Researcher: How does a binder satisfy a site where greasy side chains are interspersed with polar groups that need hydrogen-bond partners? Here a nanobody faces that problem on a calycin-like domain-containing protein from Clostridia.

Target: MNKKAIIAVNSTVLNDEEDLISVVTPGDFCEIEDGFKVQYDETELSGMKGTKTTIIIRKDSFDLIREGTTETKMEFVKNKRTVSMYKTPYGVMDLEIDTIRLNIDVSEDGGSINTIYILEIGEQPALKTNLNIDIKVQ

Starting nanobody: QLQLVESGGGLVQAGGSMRLSCAASGFISTVVAGWHRQAPGKQRELVAKISRGSTDDDDSVKGRFTISRDNTKNTVYLQMNSLKVEDTAVYYCAALEVSPIYIHVYWGQGTQVTVSS

Structure prediction before any mutation:
């Protein structure tokens, strides 16, 4: 059963600045066979207007999937490094995520995901990030 | 949100030169930025790209086009030399932005380049 929810996404880059990215948006939340699914439309505030974001939540992992104006899949698996292919106008790039900490506390009534990970793509410096996703069922 | 605005296009005679500019409304320290072009009836194709450590140009323009950037002006440039009629196209700037939780491609609106014989 789809429930309406408020989805809050907060991220902080740990190595350079205490920059806080904070987005709060309405979305849909439901139970699925292997966990939970969140879905919401990105806005101008996130810079991805025209993108639908889907979060697939499992016991020890979650995926951030974006479709539309932005096409990505970011996989977060507890204590594991994942690699995803990302198609761009400049070729296919490897997106690497090393999930250092992952705490998932989500039930049919919503909850939270907290993670610390390192993001690497191409020749760019690694980004160490603290990410919190809160799901408040209405 | 990153916005890209191209300028510098127009009419030029074959053998001539032209410089295109792509101004960004924010950071240009993206993973990759570059230029694409689309001739009438053809698919959009990569012309040249620039990343933090390297530049690359397509074989069709090899040695004739140079990509560069000026971080103080948030601008990427395409210097086009020895222009040929087959270089006639709409030229688009594109940038790949990577943030901690977002990966997004931004496109400009395009600028027309017409090379006359």
């Amino acid at each position: 059963m789809n429930k309406k929810a408020i989805i809050a996404v907060n991220s902080t880059v740990l190595n350079d600045e205490e920059d806080l990215i904070s987005v709060v948006t309405p979305g849909d939340f439901c139970e699925i066979e292997d966990g939970f699914k969140v879905q919401y439309d990105e806005t101008e505030l996130s810079g991805m207007k025209g993108t639908k974001t889907t979060i697939i939540i499992r016991k020890d992992s979650f995926d951030l999937i974006r479709e539309g104006t932005t096409e990505t899949k970011m996989e977060f698996v507890k204590n594991k490094r994942t690699v995803s292919m990302y198609k761009t106008p400049y070729g296919v790039m490897d997106l690497e995520i090393d999930t250092i900490r992952l705490n998932i506390d989500v039930s049919e009534d919503g909850g939270s995901i907290n993670t610390i990970y390192i993001l690497e793509i191409g020749e760019q410096p690694a980004l160490k990030t603290n990410l919190n996703i809160d799901i408040k069922v209405q | 949100q990153l916005q890209l605005v191209e300028s510098g296009g127009g009419l030029v005679q074959a053998g001539g030169s032209m410089r295109l500019s792509c101004a960004a409304s924010g950071f240009i320290s993206t993973v990759v930025a570059g230029w694409h072009r689309q001739a009438p009836g053809k698919q959009r194709e990569l012309v040249a790209k620039i990343s933090r450590g390297s530049t690359d140009d397509d074989d069709s323009v090899k040695g004739r086009f140079t990509i560069s950037r000026d971080n103080t002006k948030n601008t990427v440039y395409l210097q086009m030399n020895s222009l040929k009629v087959e270089d006639t196209a709409v030229y688009y700037c594109a940038a790949l932005e990577v943030s901690p939780i977002y990966i997004h491609v931004y496109w400009g609106q395009g600028t027309q380049v017409t090379v006359s014989s």

Modeller: All structures and binding effects here are computed, not measured. Numbering is sequential along each chain. The binder's CDR3 loop lies against the target's strands, while framework and CDR residues surround Pro89 and Tyr90 in a target loop. Each design makes a replacement in the baseline, the best binder so far.

Researcher: Does Ile101Thr, in CDR3, leave binding intact?

Modeller: Yes, predicted binding is essentially untouched. Threonine keeps the contact with target Leu131 and adds Val9, but loses the backbone hydrogen bond to target Arg66. The binder shifts and trades contacts elsewhere, which may compensate. The baseline stays.

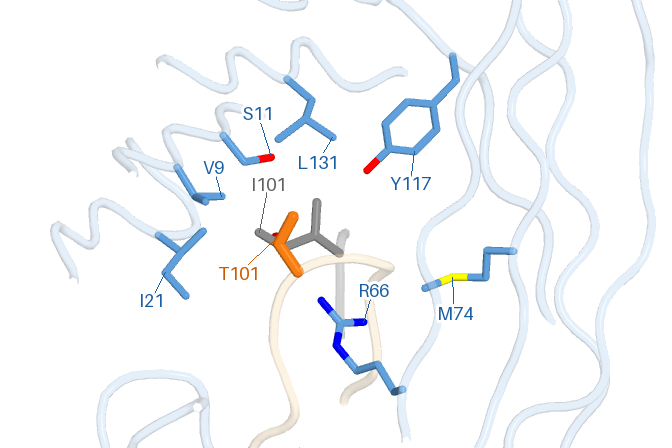
Ile101Thr near target Val9, Arg66 and Leu131, with the old side chain gray, the new one orange and target residues blue. Throughout, dashed lines are the polar contacts of just the one model drawn; the text follows the consensus of the predictions, so the two can differ.

Researcher: Would the binder bind better or worse after Val105Phe, in CDR3?

Modeller: Far worse, by prediction. Valine rests against target Pro89, whereas the variant cannot be placed reliably. Perhaps the ring is too bulky there, though no dependable structure confirms it. Valine stays.

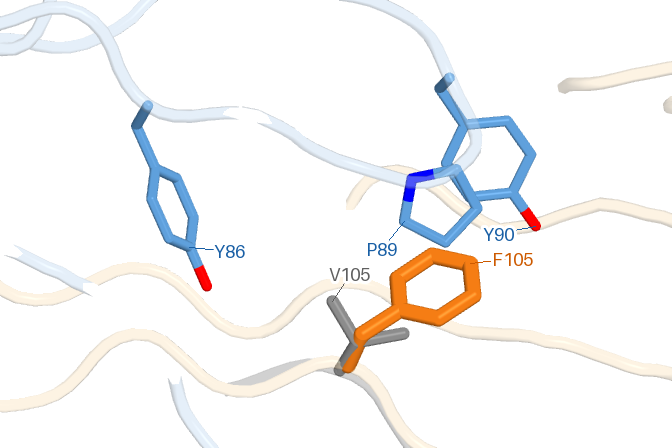
Val105Phe laid onto the earlier design's pose, beside target Tyr86, Pro89 and Tyr90.

Researcher: How does Tyr102Glu, in CDR3, compare with the baseline in affinity?

Modeller: It is predicted to match closely. Tyrosine touches the target's Ile21, Ser46, Met48 and Arg66, and glutamate retains only Met48. The ring's broad contact therefore seems dispensable, but the replacement is not adopted.

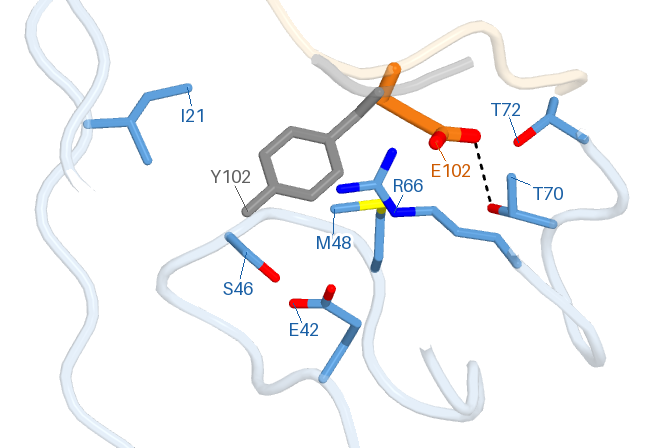
Tyr102Glu among target Ile21, Ser46, Met48 and Arg66.

Researcher: What happens to affinity when Tyr106Arg enters CDR3?

Modeller: Predicted affinity falls, so tyrosine stays. Either side chain only grazes target Gly47. Binder Gln1 loses its contact with that glycine, while binder Val98 and His104 gain contacts. These changes don't explain the decline.

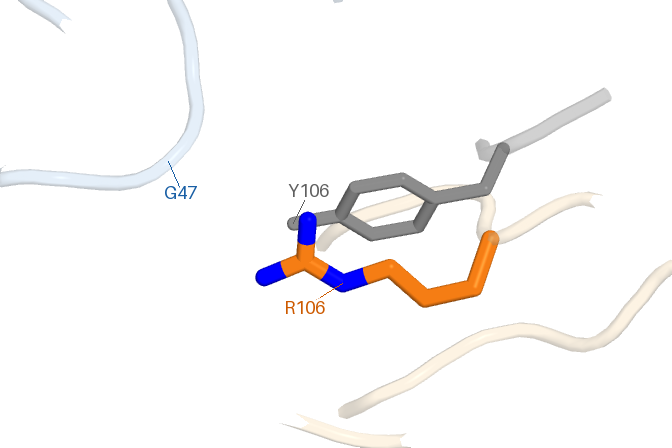
Tyr106Arg beside target Gly47.

Researcher: Would Leu96Val, in CDR3, make the binder bind any differently?

Modeller: No, essentially no differently in the model. Leucine meets target Tyr86, Thr88 and Met93; the shorter valine meets Thr88 and Tyr90. Either hydrophobic side chain seems to find partners here, and the baseline keeps leucine.

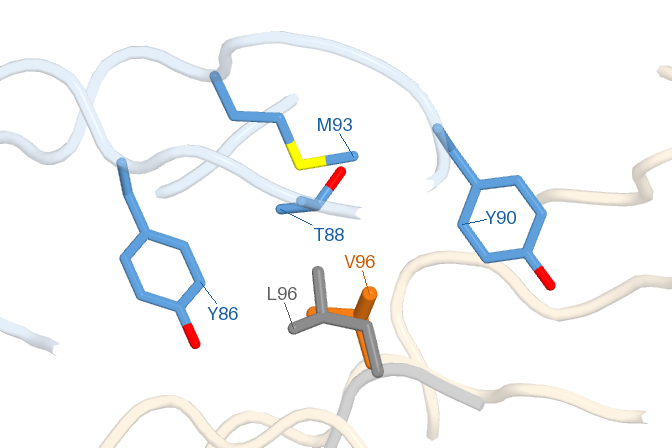
Leu96Val with target Tyr86, Thr88, Tyr90 and Met93.

Researcher: Does His104Asn, in CDR3, leave binding intact?

Modeller: Yes, computed binding is about the same. Histidine lies against target Met48 and hydrogen-bonds to Thr70, while asparagine only brushes them. That bond may be worth little more than one to water. Histidine remains.

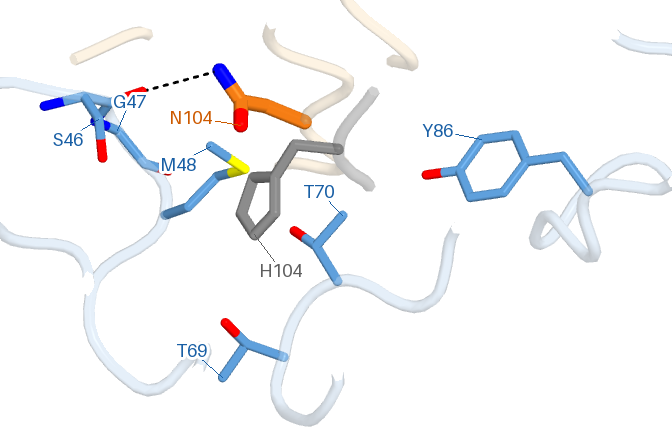
His104Asn near target Gly47, Met48 and Thr70.

Researcher: Would binding be better or worse after Tyr102Thr?

Modeller: Worse, the prediction says, so it is dropped. Threonine keeps target Ile21 and Ser46 but loses Met48 and Arg66. The binder also shifts, and its Val31 and Val32 lose contacts. Since glutamate is tolerated, the cause may be that shift or threonine's branched shape, rather than the missing ring.

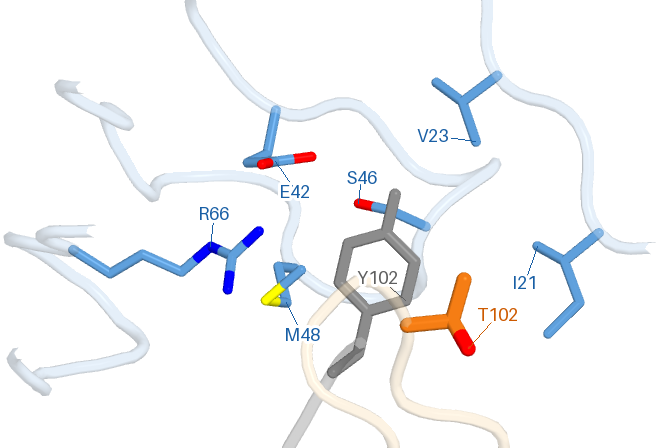
Tyr102Thr beside target Ile21, Ser46, Met48 and Arg66.

Researcher: How does Pro100Gly, in CDR3, compare with the baseline?

Modeller: Its modelled affinity matches closely. Proline nestles against target Val13, Ile21 and Thr129, with a backbone hydrogen bond to Tyr117. Glycine hardly engages them, but the backbone of binder Ile101 takes over the bond to target Tyr117, possibly offsetting losses here and elsewhere. The baseline is unchanged.

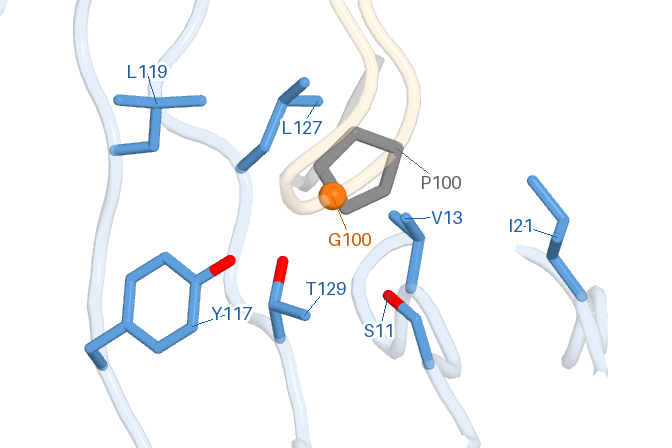
Pro100Gly among target Val13, Ile21, Tyr117 and Thr129.

Researcher: Would Ile103Leu, in CDR3, alter binding?

Modeller: No, the expected strength is similar. Isoleucine contacts target Thr72, Tyr86 and Leu95, with a backbone hydrogen bond to Tyr86. Leucine instead meets target Met48 and Thr88 and bonds backbone to backbone with Ser46. The arrangements appear comparable, and isoleucine stays.

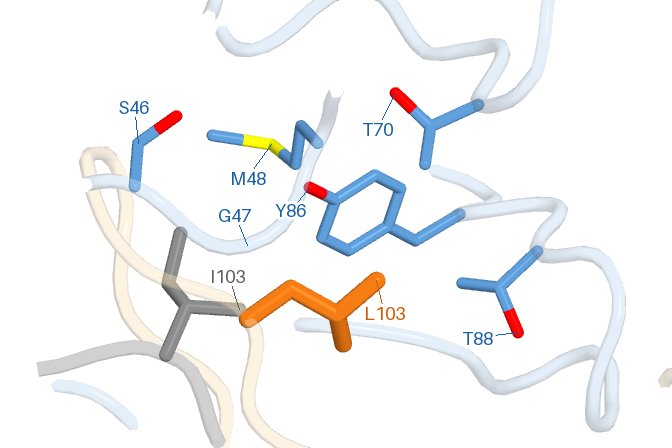
Ile103Leu, with the old binder laid onto the new pose, near target Ser46, Met48, Tyr86 and Thr88.

Researcher: What happens to affinity with Tyr102Gly?

Modeller: Predicted affinity holds steady. The ring's contacts vanish, and glycine merely skims target Arg66 and Met74. This supports the inference that threonine's penalty comes from something other than losing the ring. Glycine is not carried forward.

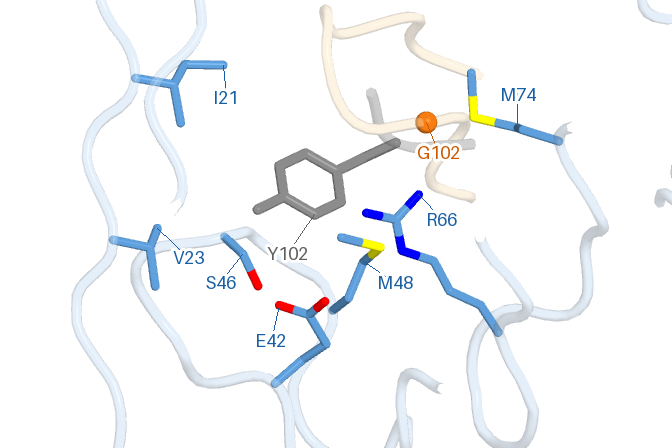
Tyr102Gly with target Ile21, Met48, Arg66 and Met74.

Researcher: Does Val32Ile, in CDR1, leave binding intact?

Modeller: Yes, essentially untouched in the prediction. The extra carbon lets isoleucine reach target Met93 as well as Tyr90, but binder Val31 loses target Gln124. The trade looks even, and valine remains.

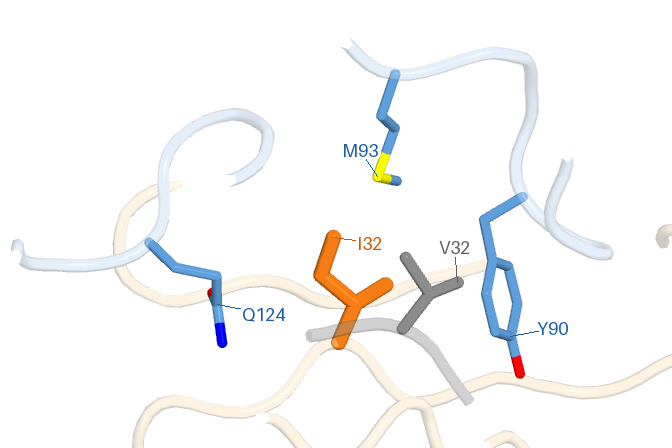
Val32Ile near target Tyr90, Met93 and Gln124.

Researcher: Would the binder bind better or worse after Pro100Gln?

Modeller: Far better, by prediction, and this becomes the baseline. Glutamine keeps proline's contacts with target Val13, Ile21 and Thr129, and hydrogen-bonds to target Ser11 and the backbones of Thr12 and Asp19. Backbone bonds to target Tyr117 and Tyr86 disappear, while binder Val31 and Ile101 gain packing. Glycine brings no such benefit, so the likely cause is glutamine's reach: its carbons lie along greasy neighbors while its amide satisfies polar groups.

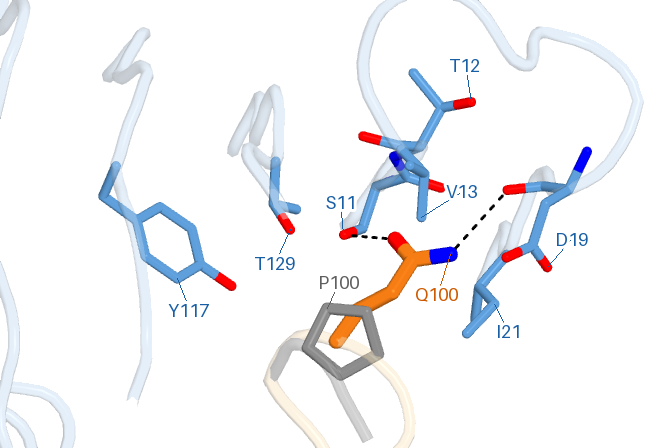
Pro100Gln among target Ser11, Thr12, Val13, Asp19 and Ile21.

Researcher: How does adding Ser29Asn, in CDR1, compare with that baseline?

Modeller: It outperforms it in predicted affinity and is carried forward. Serine grazes target Gln124, and asparagine grazes Leu127 too. Elsewhere, binder Val31 gains target Met93, and binder Ile103 gains target Ile121 and a backbone hydrogen bond to Thr70. The benefit may thus be indirect, through how the loops settle.

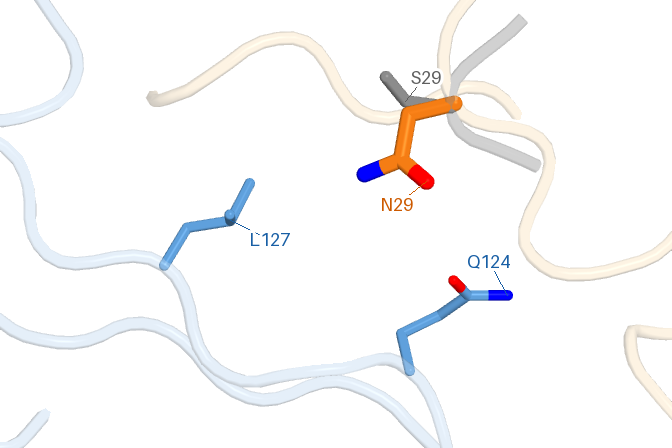
Ser29Asn beside target Gln124 and Leu127.

Researcher: What happens to affinity when Ser54Thr enters CDR2?

Modeller: Computed affinity holds steady. Neither residue makes lasting contact with the target, so the added methyl presumably has nothing to engage. Serine stays.

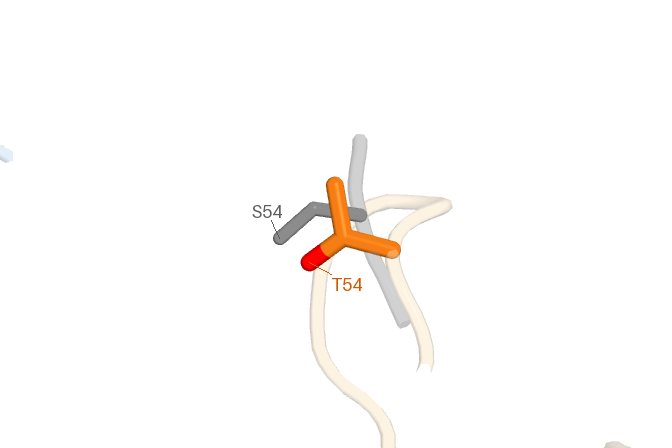
Ser54Thr, with no target residue close enough to draw.

Researcher: Would Ser99Arg, in CDR3, make the binder bind any differently?

Modeller: No, the prediction is about the same, so it is not adopted. Serine only brushes target Ile21; arginine presses against it and forms a salt bridge with Asp19. However, binder Tyr102 loses target Arg66, and binder Ile103 loses target Ile121. Those losses, or the cost of stripping water from charges, may cancel the gain.

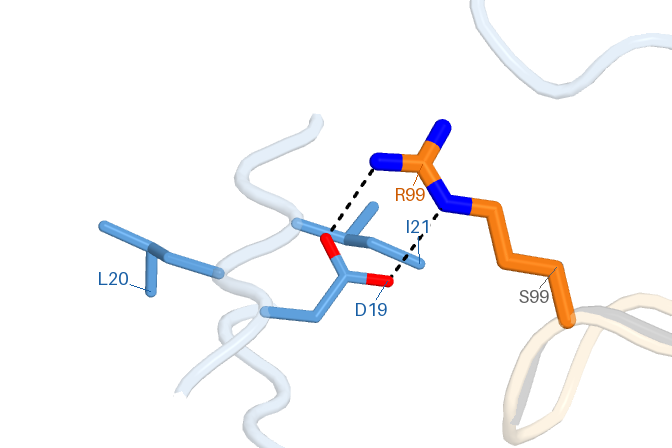
Ser99Arg near target Asp19, Leu20 and Ile21.

Researcher: Does Ser99Gly leave binding intact?

Modeller: No, it impairs predicted binding, and serine stays. Faint contact with target Ile21 gives way to faint contact with Leu119 and Leu127. Despite gains elsewhere, binder Ile101 loses target Met74, and binder Ile103 loses its bond to target Thr70. Glycine may loosen the loop in a way serine and arginine don't.

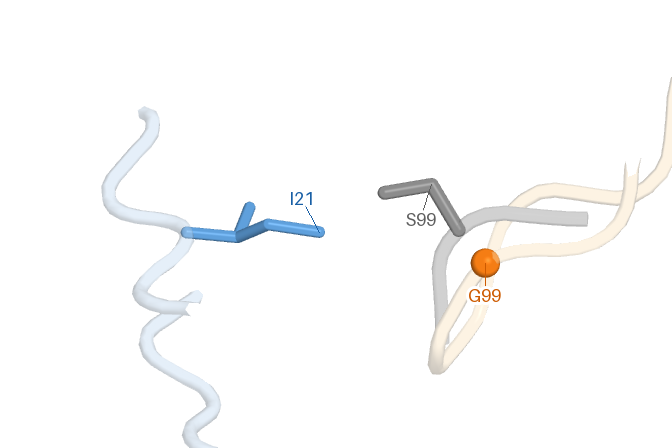
Ser99Gly beside target Ile21.

Researcher: Which design is best overall?

Modeller: The one combining Pro100Gln and Ser29Asn, predicted to bind far better than the start, with a confidently modelled interface.

Its sequence: QLQLVESGGGLVQAGGSMRLSCAASGFINTVVAGWHRQAPGKQRELVAKISRGSTDDDDSVKGRFTISRDNTKNTVYLQMNSLKVEDTAVYYCAALEVSQIYIHVYWGQGTQVTVSS

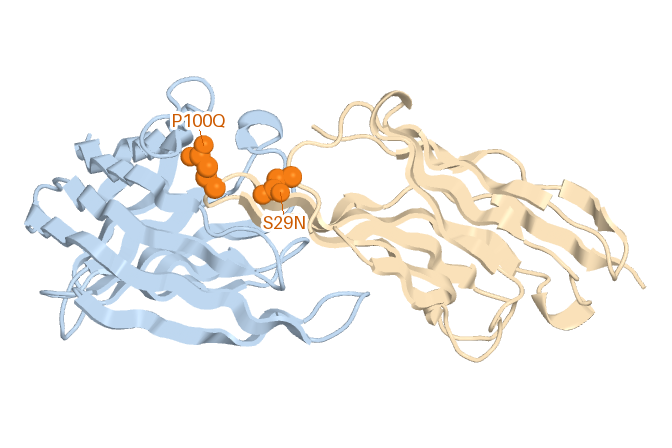
The final complex, with the target pale blue, the binder pale orange, and the Ser29Asn and Pro100Gln side chains as orange spheres.

Researcher: What does this target want from a binder?

Modeller: The predictions favor glutamine at binder position 100, pairing its amide with polar groups around target Ser11, and asparagine at 29. Binder Leu96, Ile101 and Ile103 cover hydrophobic strand residues, though valine, threonine and leucine, respectively, serve about as well. Binder Gly34, His36 and Ala94 hydrogen-bond to target Tyr90, and binder Trp107 meets target Pro89, but these positions are untested.

On the binder, position 32 accepts valine or isoleucine, 104 histidine or asparagine, and 102 needs no ring. The predictions favor keeping a compact valine at 105, and avoiding phenylalanine there above all, along with arginine at 106, threonine at 102 and glycine at 99.